The target is a nucleotidyltransferase family protein from a Deltaproteobacteria bacterium.

Target sequence: MTLALDEKVAALERTFDAAEIPHAFGGAIALAYYATPRGTHDVDINLFVPASELGRVLGALAPLGVGPPGEAARRQSERDGQLRVRWDRTPLDLFFSYDALHDACRERRRRVGFAGEQITILSAEDLAIFKVLFAREKDWRDLRELLFAQGERFDRDYTTGWLERILAPSDERLARFRALFES

Starting minibinder: MEVIERSRIVDKDNRLYYVRVYVVRTSGGRPRYQAIVKRMVGGEPDIVFLFDIDDVDEDDAEEEIIRRAER

The two are predicted to dock like this:
């Protein structure tokens, strides 16, 4: 039987909890709690373990039927801490941890209602930080929607503080992020 | 890939659901629909369902989403 997307997300939450792999959903799933939802085929998961834990992560996922990564994807995960695997037709984008930012993100995780259960998501501010860092055009669209919906609830100082620590003062992404608050 | 957004607030059994439907066309395949069903619980967002619907007409996809939201 093929699981629906929400059943897969709930199963991933239970699986990572049982394996004691600290995690948080990001991307469109987290965004849905902070702004108007948008469709997605991918499940984005931040794993608060280093990429050296890849074997344990894959071991936890294998009983679900998650296919092994190709060799190129494994090499990429060793270089940049990102790995894409597939569960049936659902891509899972895994993001490993390697910086103090990830520790802060782990501490600010939220538990939210999802499909009759609860899942763990990134905070609005941490989701925004990652979207600025990735800086794809869809990330900027998501940021505009997120900031509009959150309004004064959004902690600008926290978010800007992390971006200033990570990005050079002249980085175009920092200037673009600041511009989102004007007018 | 083509995404067509439709948004609807559905009132069922004195509950308000935010329903968003996307049409995602795959190469050589029929359109797929995805529903994200969200409500507010105690002032906090809660996602009730997130699922794809295959092998239906666009109008039937909306009815199927509403049927699922009832359960």
């Amino acid at each position: 039987m093929t699981l629906a997307l929400d059943e897969k997300v709930a199963a991933l939450e239970r699986t990572f909890d049982a394996a004691e792999i600290p995690h948080a959903f990001g991307g469109a799933i987290a965004l849905a709690y902070y702004a108007t939802p948008r469709g997605t085929h991918d499940v984005d998961i931040n794993l608060f373990v280093p990429a050296s834990e890849l074997g344990r992560v894959l071991g936890a996922l294998a009983p679900l039927g998650v296919g092994p990564p190709g060799e190129a994807a494994r090499r990429q995960s060793e270089r940049d801490g990102q790995l894409r695997v597939r569960w049936d037709r659902t891509p899972l984008d895994l993001f490993f941890s390697y910086d103090a930012l990830h520790d802060a993100c782990r501490e600010r995780r939220r538990r939210v209602g999802f499909a009759g259960e609860q899942i763990t998501i990134l905070s609005a501010e941490d989701l925004a930080i990652f979207k600025v860092l990735f800086a794809r055009e869809k990330d900027w669209r998501d940021l505009r929607e997120l900031l509009f919906a959150q309004g004064e609830r959004f902690d600008r100082d926290y978010t800007t503080g992390w971006l200033e620590r990570i990005l050079a003062p002249s980085d175009e992404r920092l200037a673009r992020f600041r511009a989102l608050f004007e007018s | 890939m083509e995404v067509i957004e439709r948004s609807r607030i559905v009132d069922k059994d004195n509950r308000l659901y935010y329903v968003r439907v996307y049409v995602v066309r795959t190469s050589g395949g029929r359109p797929r629909y995805q529903a994200i069903v969200k409500r507010m619980v105690g002032g906090e967002p809660d996602i009730v369902f997130l699922f794809d619907i295959d092998d239906v007409d666009e109008d039937d996809a909306e009815e199927e989403i509403i049927r699922r939201a009832e359960r």

All structures and binding effects described here are computed, and none has been measured.

## Variant 1: I47F

If I47F is applied to the binder, predicted binding goes down. Ile47, on the binder's fourth strand, rests against the target's Tyr33 and Phe114 while its backbone pairs with Gly113 and Ala115. With phenylalanine, no reliable bound arrangement emerges. The ring may be too bulky to fit without disturbing that pairing.

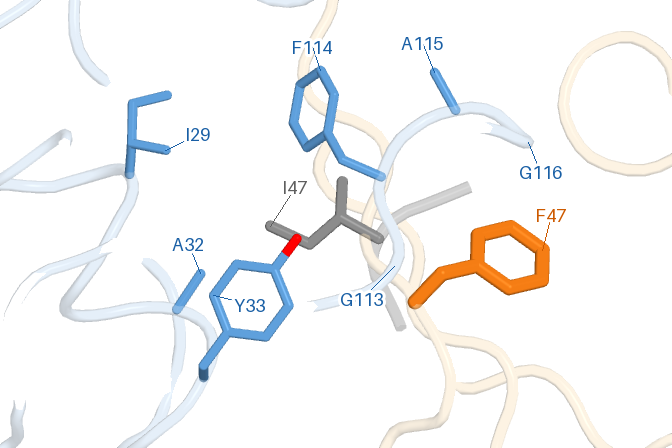
I47F near target Tyr33 and Phe114, with the old side chain gray, the new one orange and target residues blue. In every panel, a dashed line is a polar contact in that particular model; the text counts only contacts that most of the models share.

## Variant 2: Y22F+D46E

The outcome of Y22F+D46E is a predicted gain in binding. On the second strand, Tyr22 hydrogen-bonds to the backbone of the target's Pro37–Gly39 loop segment. Phe22 gives up those bonds and lies against the same residues, so the hydroxyl appears dispensable. Glu46 touches target Gly113 as the aspartate did. Neither replacement can be credited alone, and both enter the incumbent, the best design so far.

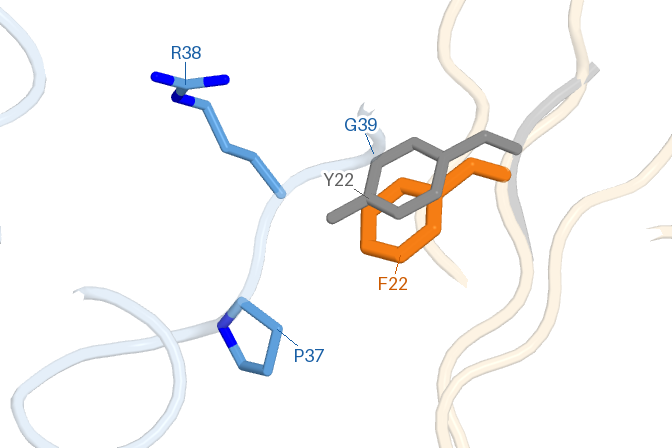
Y22F beside target Pro37, Arg38 and Gly39.

## Variant 3: Q34L

Judged against the incumbent, Q34L confers greatly diminished binding in the prediction. Gln34, on the third strand, hydrogen-bonds to the backbone of target Thr40, which a leucine side chain cannot do. The variant has no dependable docked structure, so the lost bond is only a possible explanation.

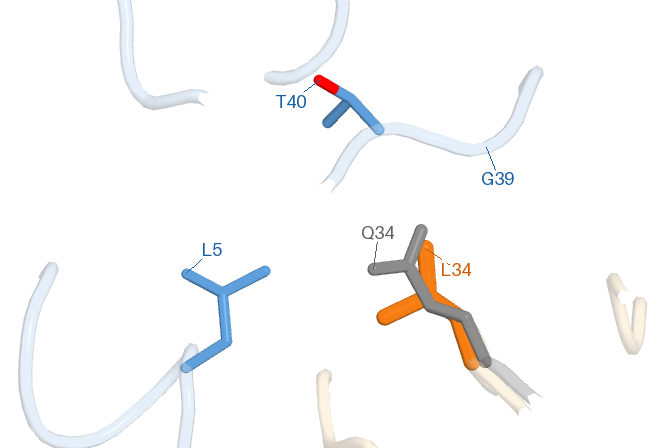
Q34L near target Leu5, Gly39 and Thr40.

## Variant 4: L50K

Should the binder carry L50K, its affinity is expected to fall sharply. Leu50, on the fourth strand, nestles against target Leu5, Asp6 and Phe114, and its backbone hydrogen-bonds to Asp6. The lysine variant cannot be placed with confidence. Putting a charge into this largely nonpolar spot probably costs more than the nearby aspartate can repay.

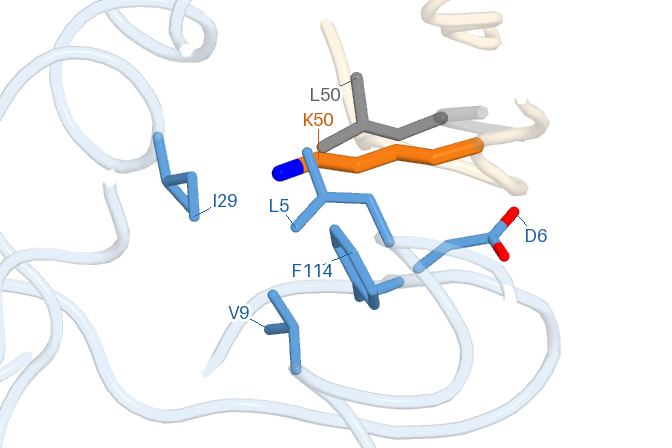
L50K laid onto the earlier design's pose, near target Leu5, Asp6 and Phe114.

## Variant 5: V24E

The V24E variant's affinity is estimated to be higher than the incumbent's. Val24, on the second strand, simply leans on target His41. Glutamate keeps that contact and adds a hydrogen bond to the histidine, the likely source of the gain. Glu24 is carried forward.

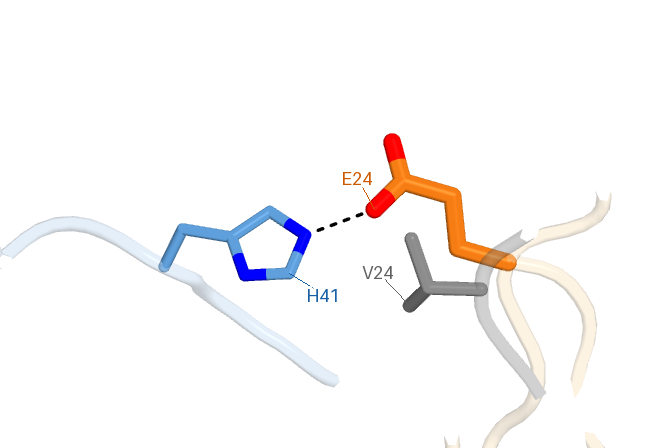
V24E beside target His41.

## Variant 6: M1F+R20A+D54N

With M1F+R20A+D54N applied, modelled binding goes down. Phe1 covers target Gly39, Thr40 and His41 just as methionine did. Ala20, on the second strand, loses arginine's contact with target Thr36, although binder Arg6 and Tyr18 now hydrogen-bond there. In a binder loop, neutral Asn54 forfeits the salt bridge to target Arg89. That is a plausible cost, but it cannot be separated from the others.

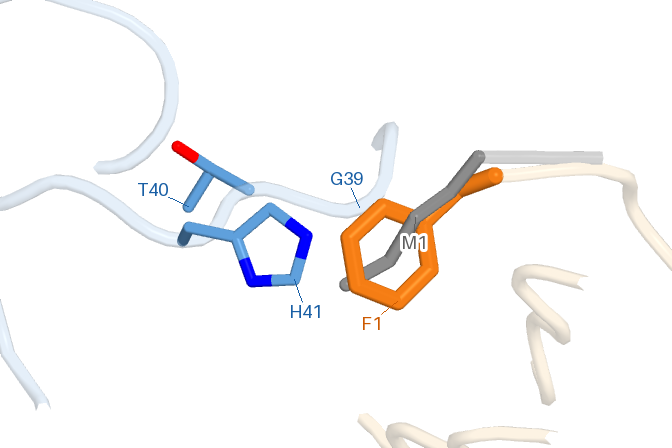
M1F against target Gly39, Thr40 and His41.

## Variant 7: F22L

The predicted outcome of F22L is a loss of binding. Phe22 spans target Pro37, Arg38 and Gly39, whereas leucine reaches only Arg38. Binder Met1 also slips off target Gly39 and His41. A broad, flat ring seems to cover this loop better than a smaller branched side chain.

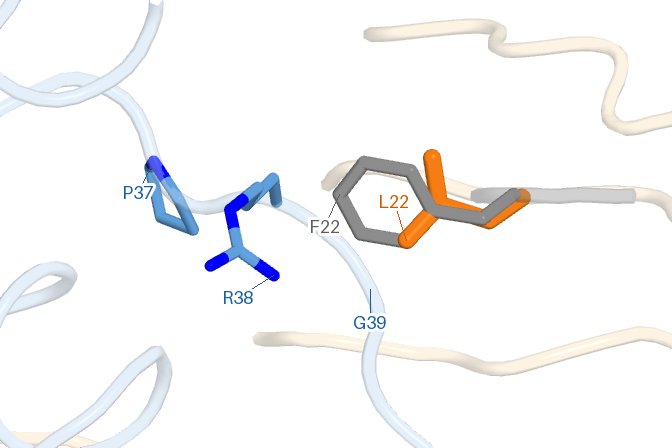
F22L beside target Pro37, Arg38 and Gly39.

## Variant 8: E44D

Against the incumbent, E44D confers no real change in computed binding. Glu44, on the fourth strand, forms a salt bridge with target Arg110, while the shorter aspartate makes no lasting contact. The bridge apparently contributes little, as is common for ion pairs exposed to water. Glu44 stays.

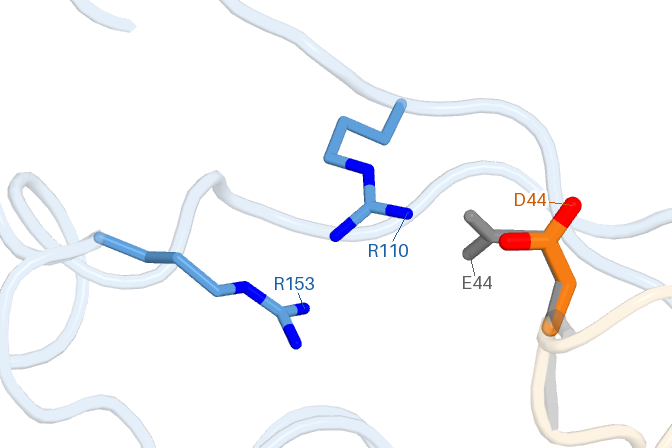
E44D near target Arg110 and Arg153.

## Variant 9: R20D

Should the binder carry R20D, its predicted affinity rises. Arg20 lies against target Thr36, but Asp20 sits against Pro37. Binder Arg6 takes over at Thr36 and hydrogen-bonds to the Pro37 backbone. The benefit may come from making room for Arg6 and from reversing a positive charge near target Arg38. Asp20 joins the incumbent.

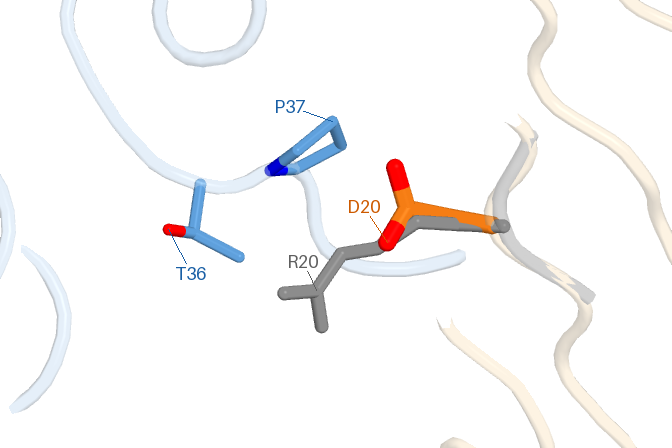
R20D beside target Thr36 and Pro37.

## Variant 10: D20G+E46L

The affinity of D20G+E46L is estimated to be far below the incumbent's. Gly20 only grazes the target's Pro37–Gly39 segment, while Leu46 still touches Gly113. Binder Met1 and Arg6 lose contacts along the target loop, and new salt bridges from binder Glu5 to target Arg38 and Arg141 do not compensate. Glycine may loosen the second strand, though the leucine could share the blame.

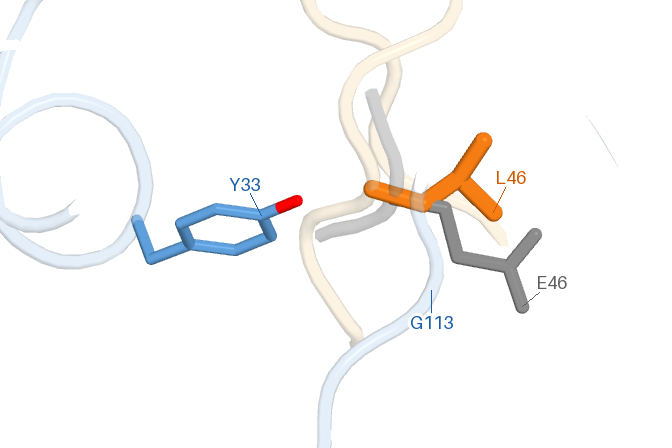
E46L near target Tyr33 and Gly113.

## Variant 11: I4A+K38R+V48S

If the binder takes I4A+K38R+V48S, predicted binding goes up. Position 4, on the first strand, has no persistent target contact with either residue. On the third strand, binder Arg38 keeps lysine's hydrogen bond to the target's Ala32 backbone and its contact with Pro37. Ser48, like valine, just brushes target Asp6 and Ala115. Binder Arg6 even loses its bond to Pro37, so the contacts do not explain the gain. All three replacements are kept.

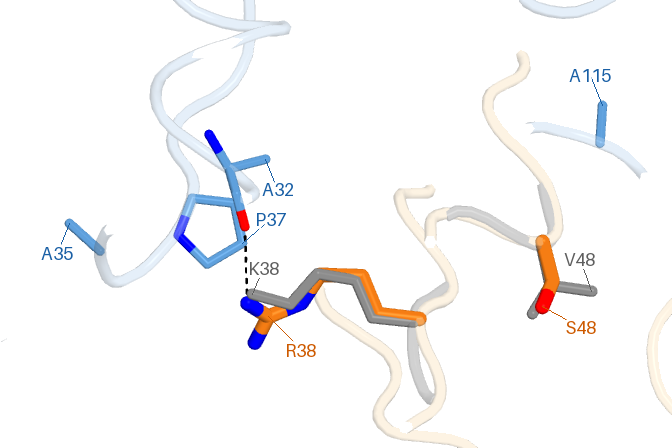
K38R and V48S near target Ala32, Ala35, Pro37 and Ala115.

## Variant 12: Q34L

The outcome of Q34L on the present incumbent is no real change in predicted binding. Leucine gives up the hydrogen bond to target Thr40 but settles against Gly39 and Thr40, and binder Met1, Arg32 and Leu50 pick up contacts. The same replacement was very costly earlier, so its effect appears to depend on the rest of the binder. Gln34 remains.

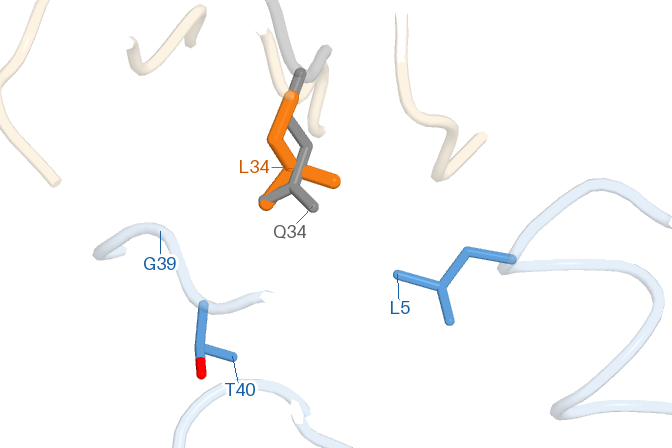
Q34L near target Leu5, Gly39 and Thr40.

## Variant 13: F49H

Compared with the incumbent, F49H leaves modelled binding about the same. Either ring at this fourth-strand position makes only glancing contact with target Asp6, which probably explains why the added polarity matters so little. Phe49 is retained.

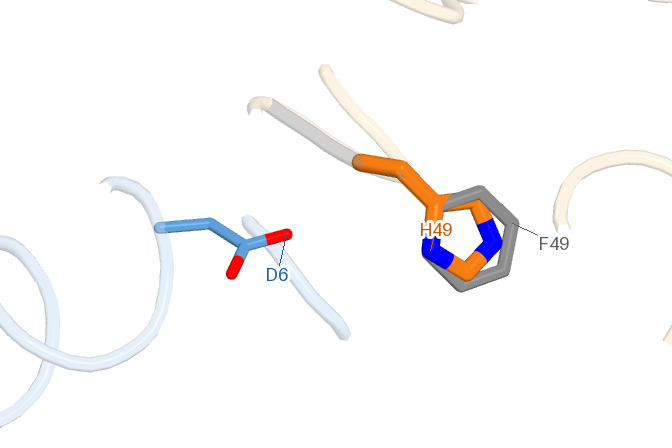
F49H near target Asp6.

## Variant 14: D20I+R32L

Should the binder carry D20I+R32L, its affinity is predicted to fall steeply. On the third strand, Leu32 removes a positive charge close to target Arg89 and touches His41, which might seem helpful. However, Ile20 loses aspartate's contact with target Pro37, binder Phe22 leaves that proline too, and the salt bridge from binder Asp54 to Arg89 disappears. Either replacement could be responsible.

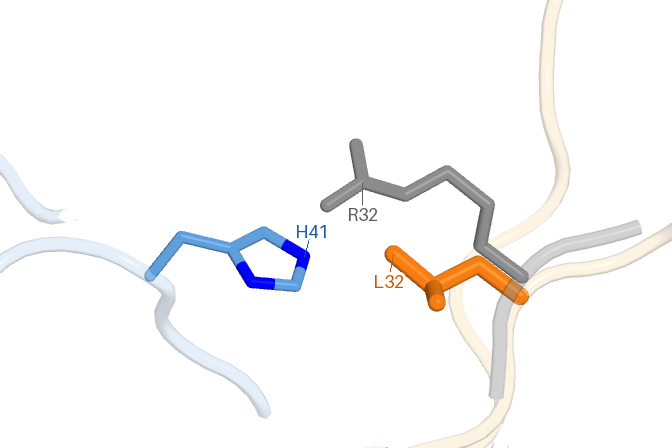
R32L beside target His41.

## Variant 15: R38H+E44H+E46P

The R38H+E44H+E46P variant's estimated affinity is much lower than the incumbent's. No trustworthy complex emerges, so the reasons are inferred from the old contacts. His38 may be too short to reach the target's Ala32 backbone, and His44 is a poor partner for target Arg110. Proline at 46 could distort the strand just before binder Ile47 pairs with the target.

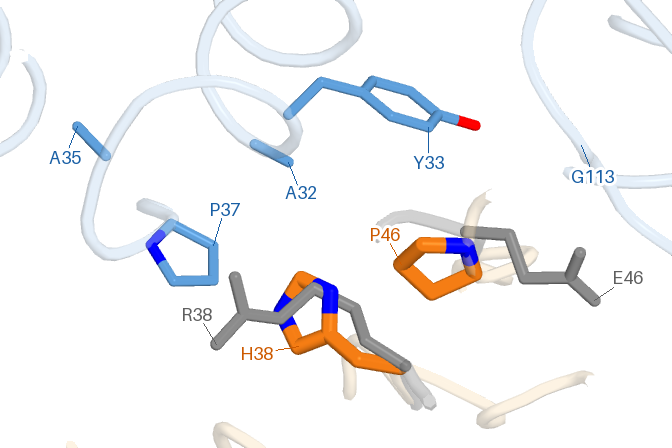
R38H and E46P laid onto the earlier design's pose, near target Ala32, Pro37 and Gly113.

## Variant 16: R32M+E46D+F49L

With R32M+E46D+F49L applied, computed binding stays flat. Met32 removes the like charge near target Arg89 and only skims His41. Asp46 keeps the contact with target Gly113, and Leu49 is as marginal to Asp6 as phenylalanine was. Unless their effects cancel, these positions tolerate such changes. The incumbent stands.

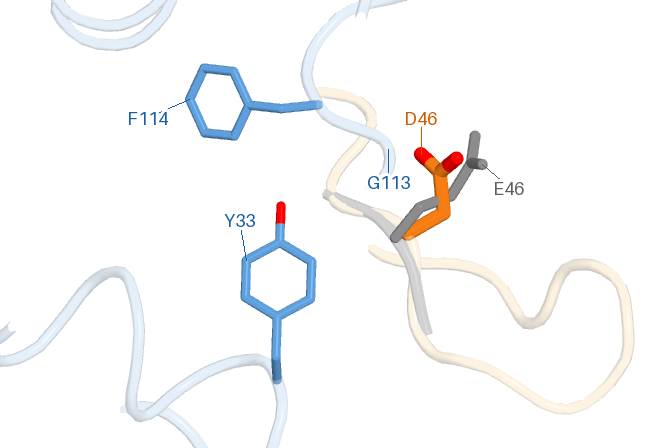
E46D near target Tyr33, Gly113 and Phe114.

## Variant 17: F22M+R32M+R38M

The outcome of F22M+R32M+R38M is a large predicted loss of binding. Met22 shifts from target Pro37–Gly39 to Gly39–His41, and Met32 touches His41. Met38 still meets target Ala32, but without arginine's hydrogen bond or its Pro37 contact. Binder Asp20 also leaves Pro37 and bonds to the Gly39 backbone. Since R32M was tolerated in the previous combination, suspicion falls on positions 22 and 38.

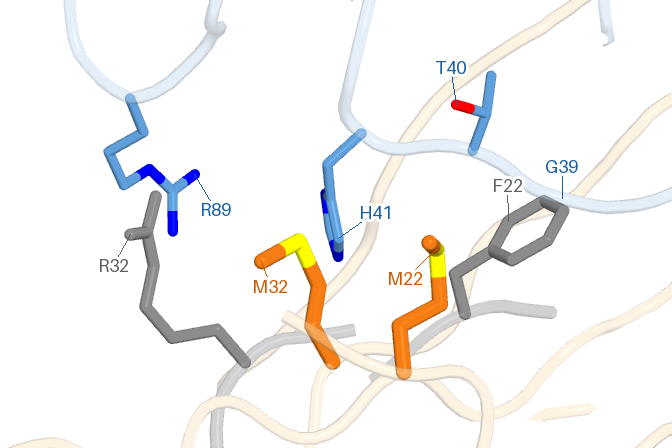
F22M and R32M with the old binder laid onto the new pose, near target Gly39, Thr40, His41 and Arg89.

## The best design and what the target wants

The best design is variant 11, which carries I4A+R20D+Y22F+V24E+K38R+D46E+V48S. It has a confidently modelled interface and is predicted to bind far better than the starting design.

Final sequence: MEVAERSRIVDKDNRLYYVDVFVERTSGGRPRYQAIVRRMVGGEPEISFLFDIDDVDEDDAEEEIIRRAER

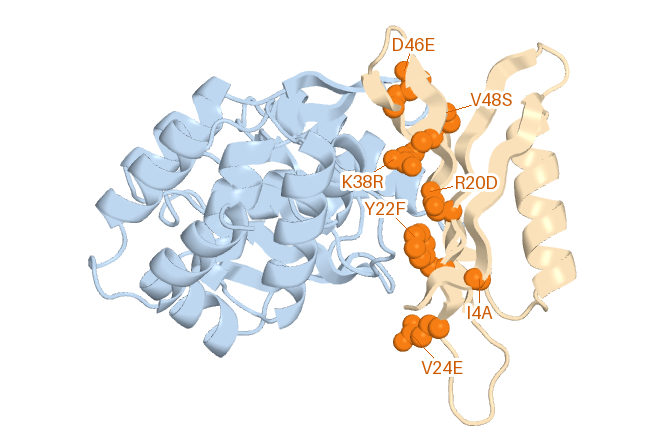
The final complex, with the target pale blue, the binder pale orange and side chains that differ from the start as orange spheres.

The predictions favor a binder that holds two regions of the target. At the first, the binder's fourth strand makes backbone hydrogen bonds to target Gly113, Ala115 and Asp6. It calls for aliphatic side chains: Ile47 against target Tyr33 and Phe114, and Leu50 against Leu5 and Ile29. Avoid an aromatic ring at 47, a lysine at 50 and probably a proline at 46.

The second is the target loop from Thr36 to His41. Here the predictions favor an aromatic ring at binder position 22, aspartate at 20 beside Pro37, and glutamate at 24 to hydrogen-bond with His41. Position 38 appears to suit a long, basic side chain that reaches the target's Ala32 backbone. Variants that remove the ring at 22, the aspartate at 20 or the basic residue at 38 all fare worse, though mostly in combinations. Glutamine is the safer choice at 34, since leucine is tolerated in only one background.

Binder positions 44 and 49 look permissive, and 32 may be too. The salt bridge to target Arg110 appears expendable, while the one from binder Asp54 to Arg89 may be worth keeping, although it is never tested alone.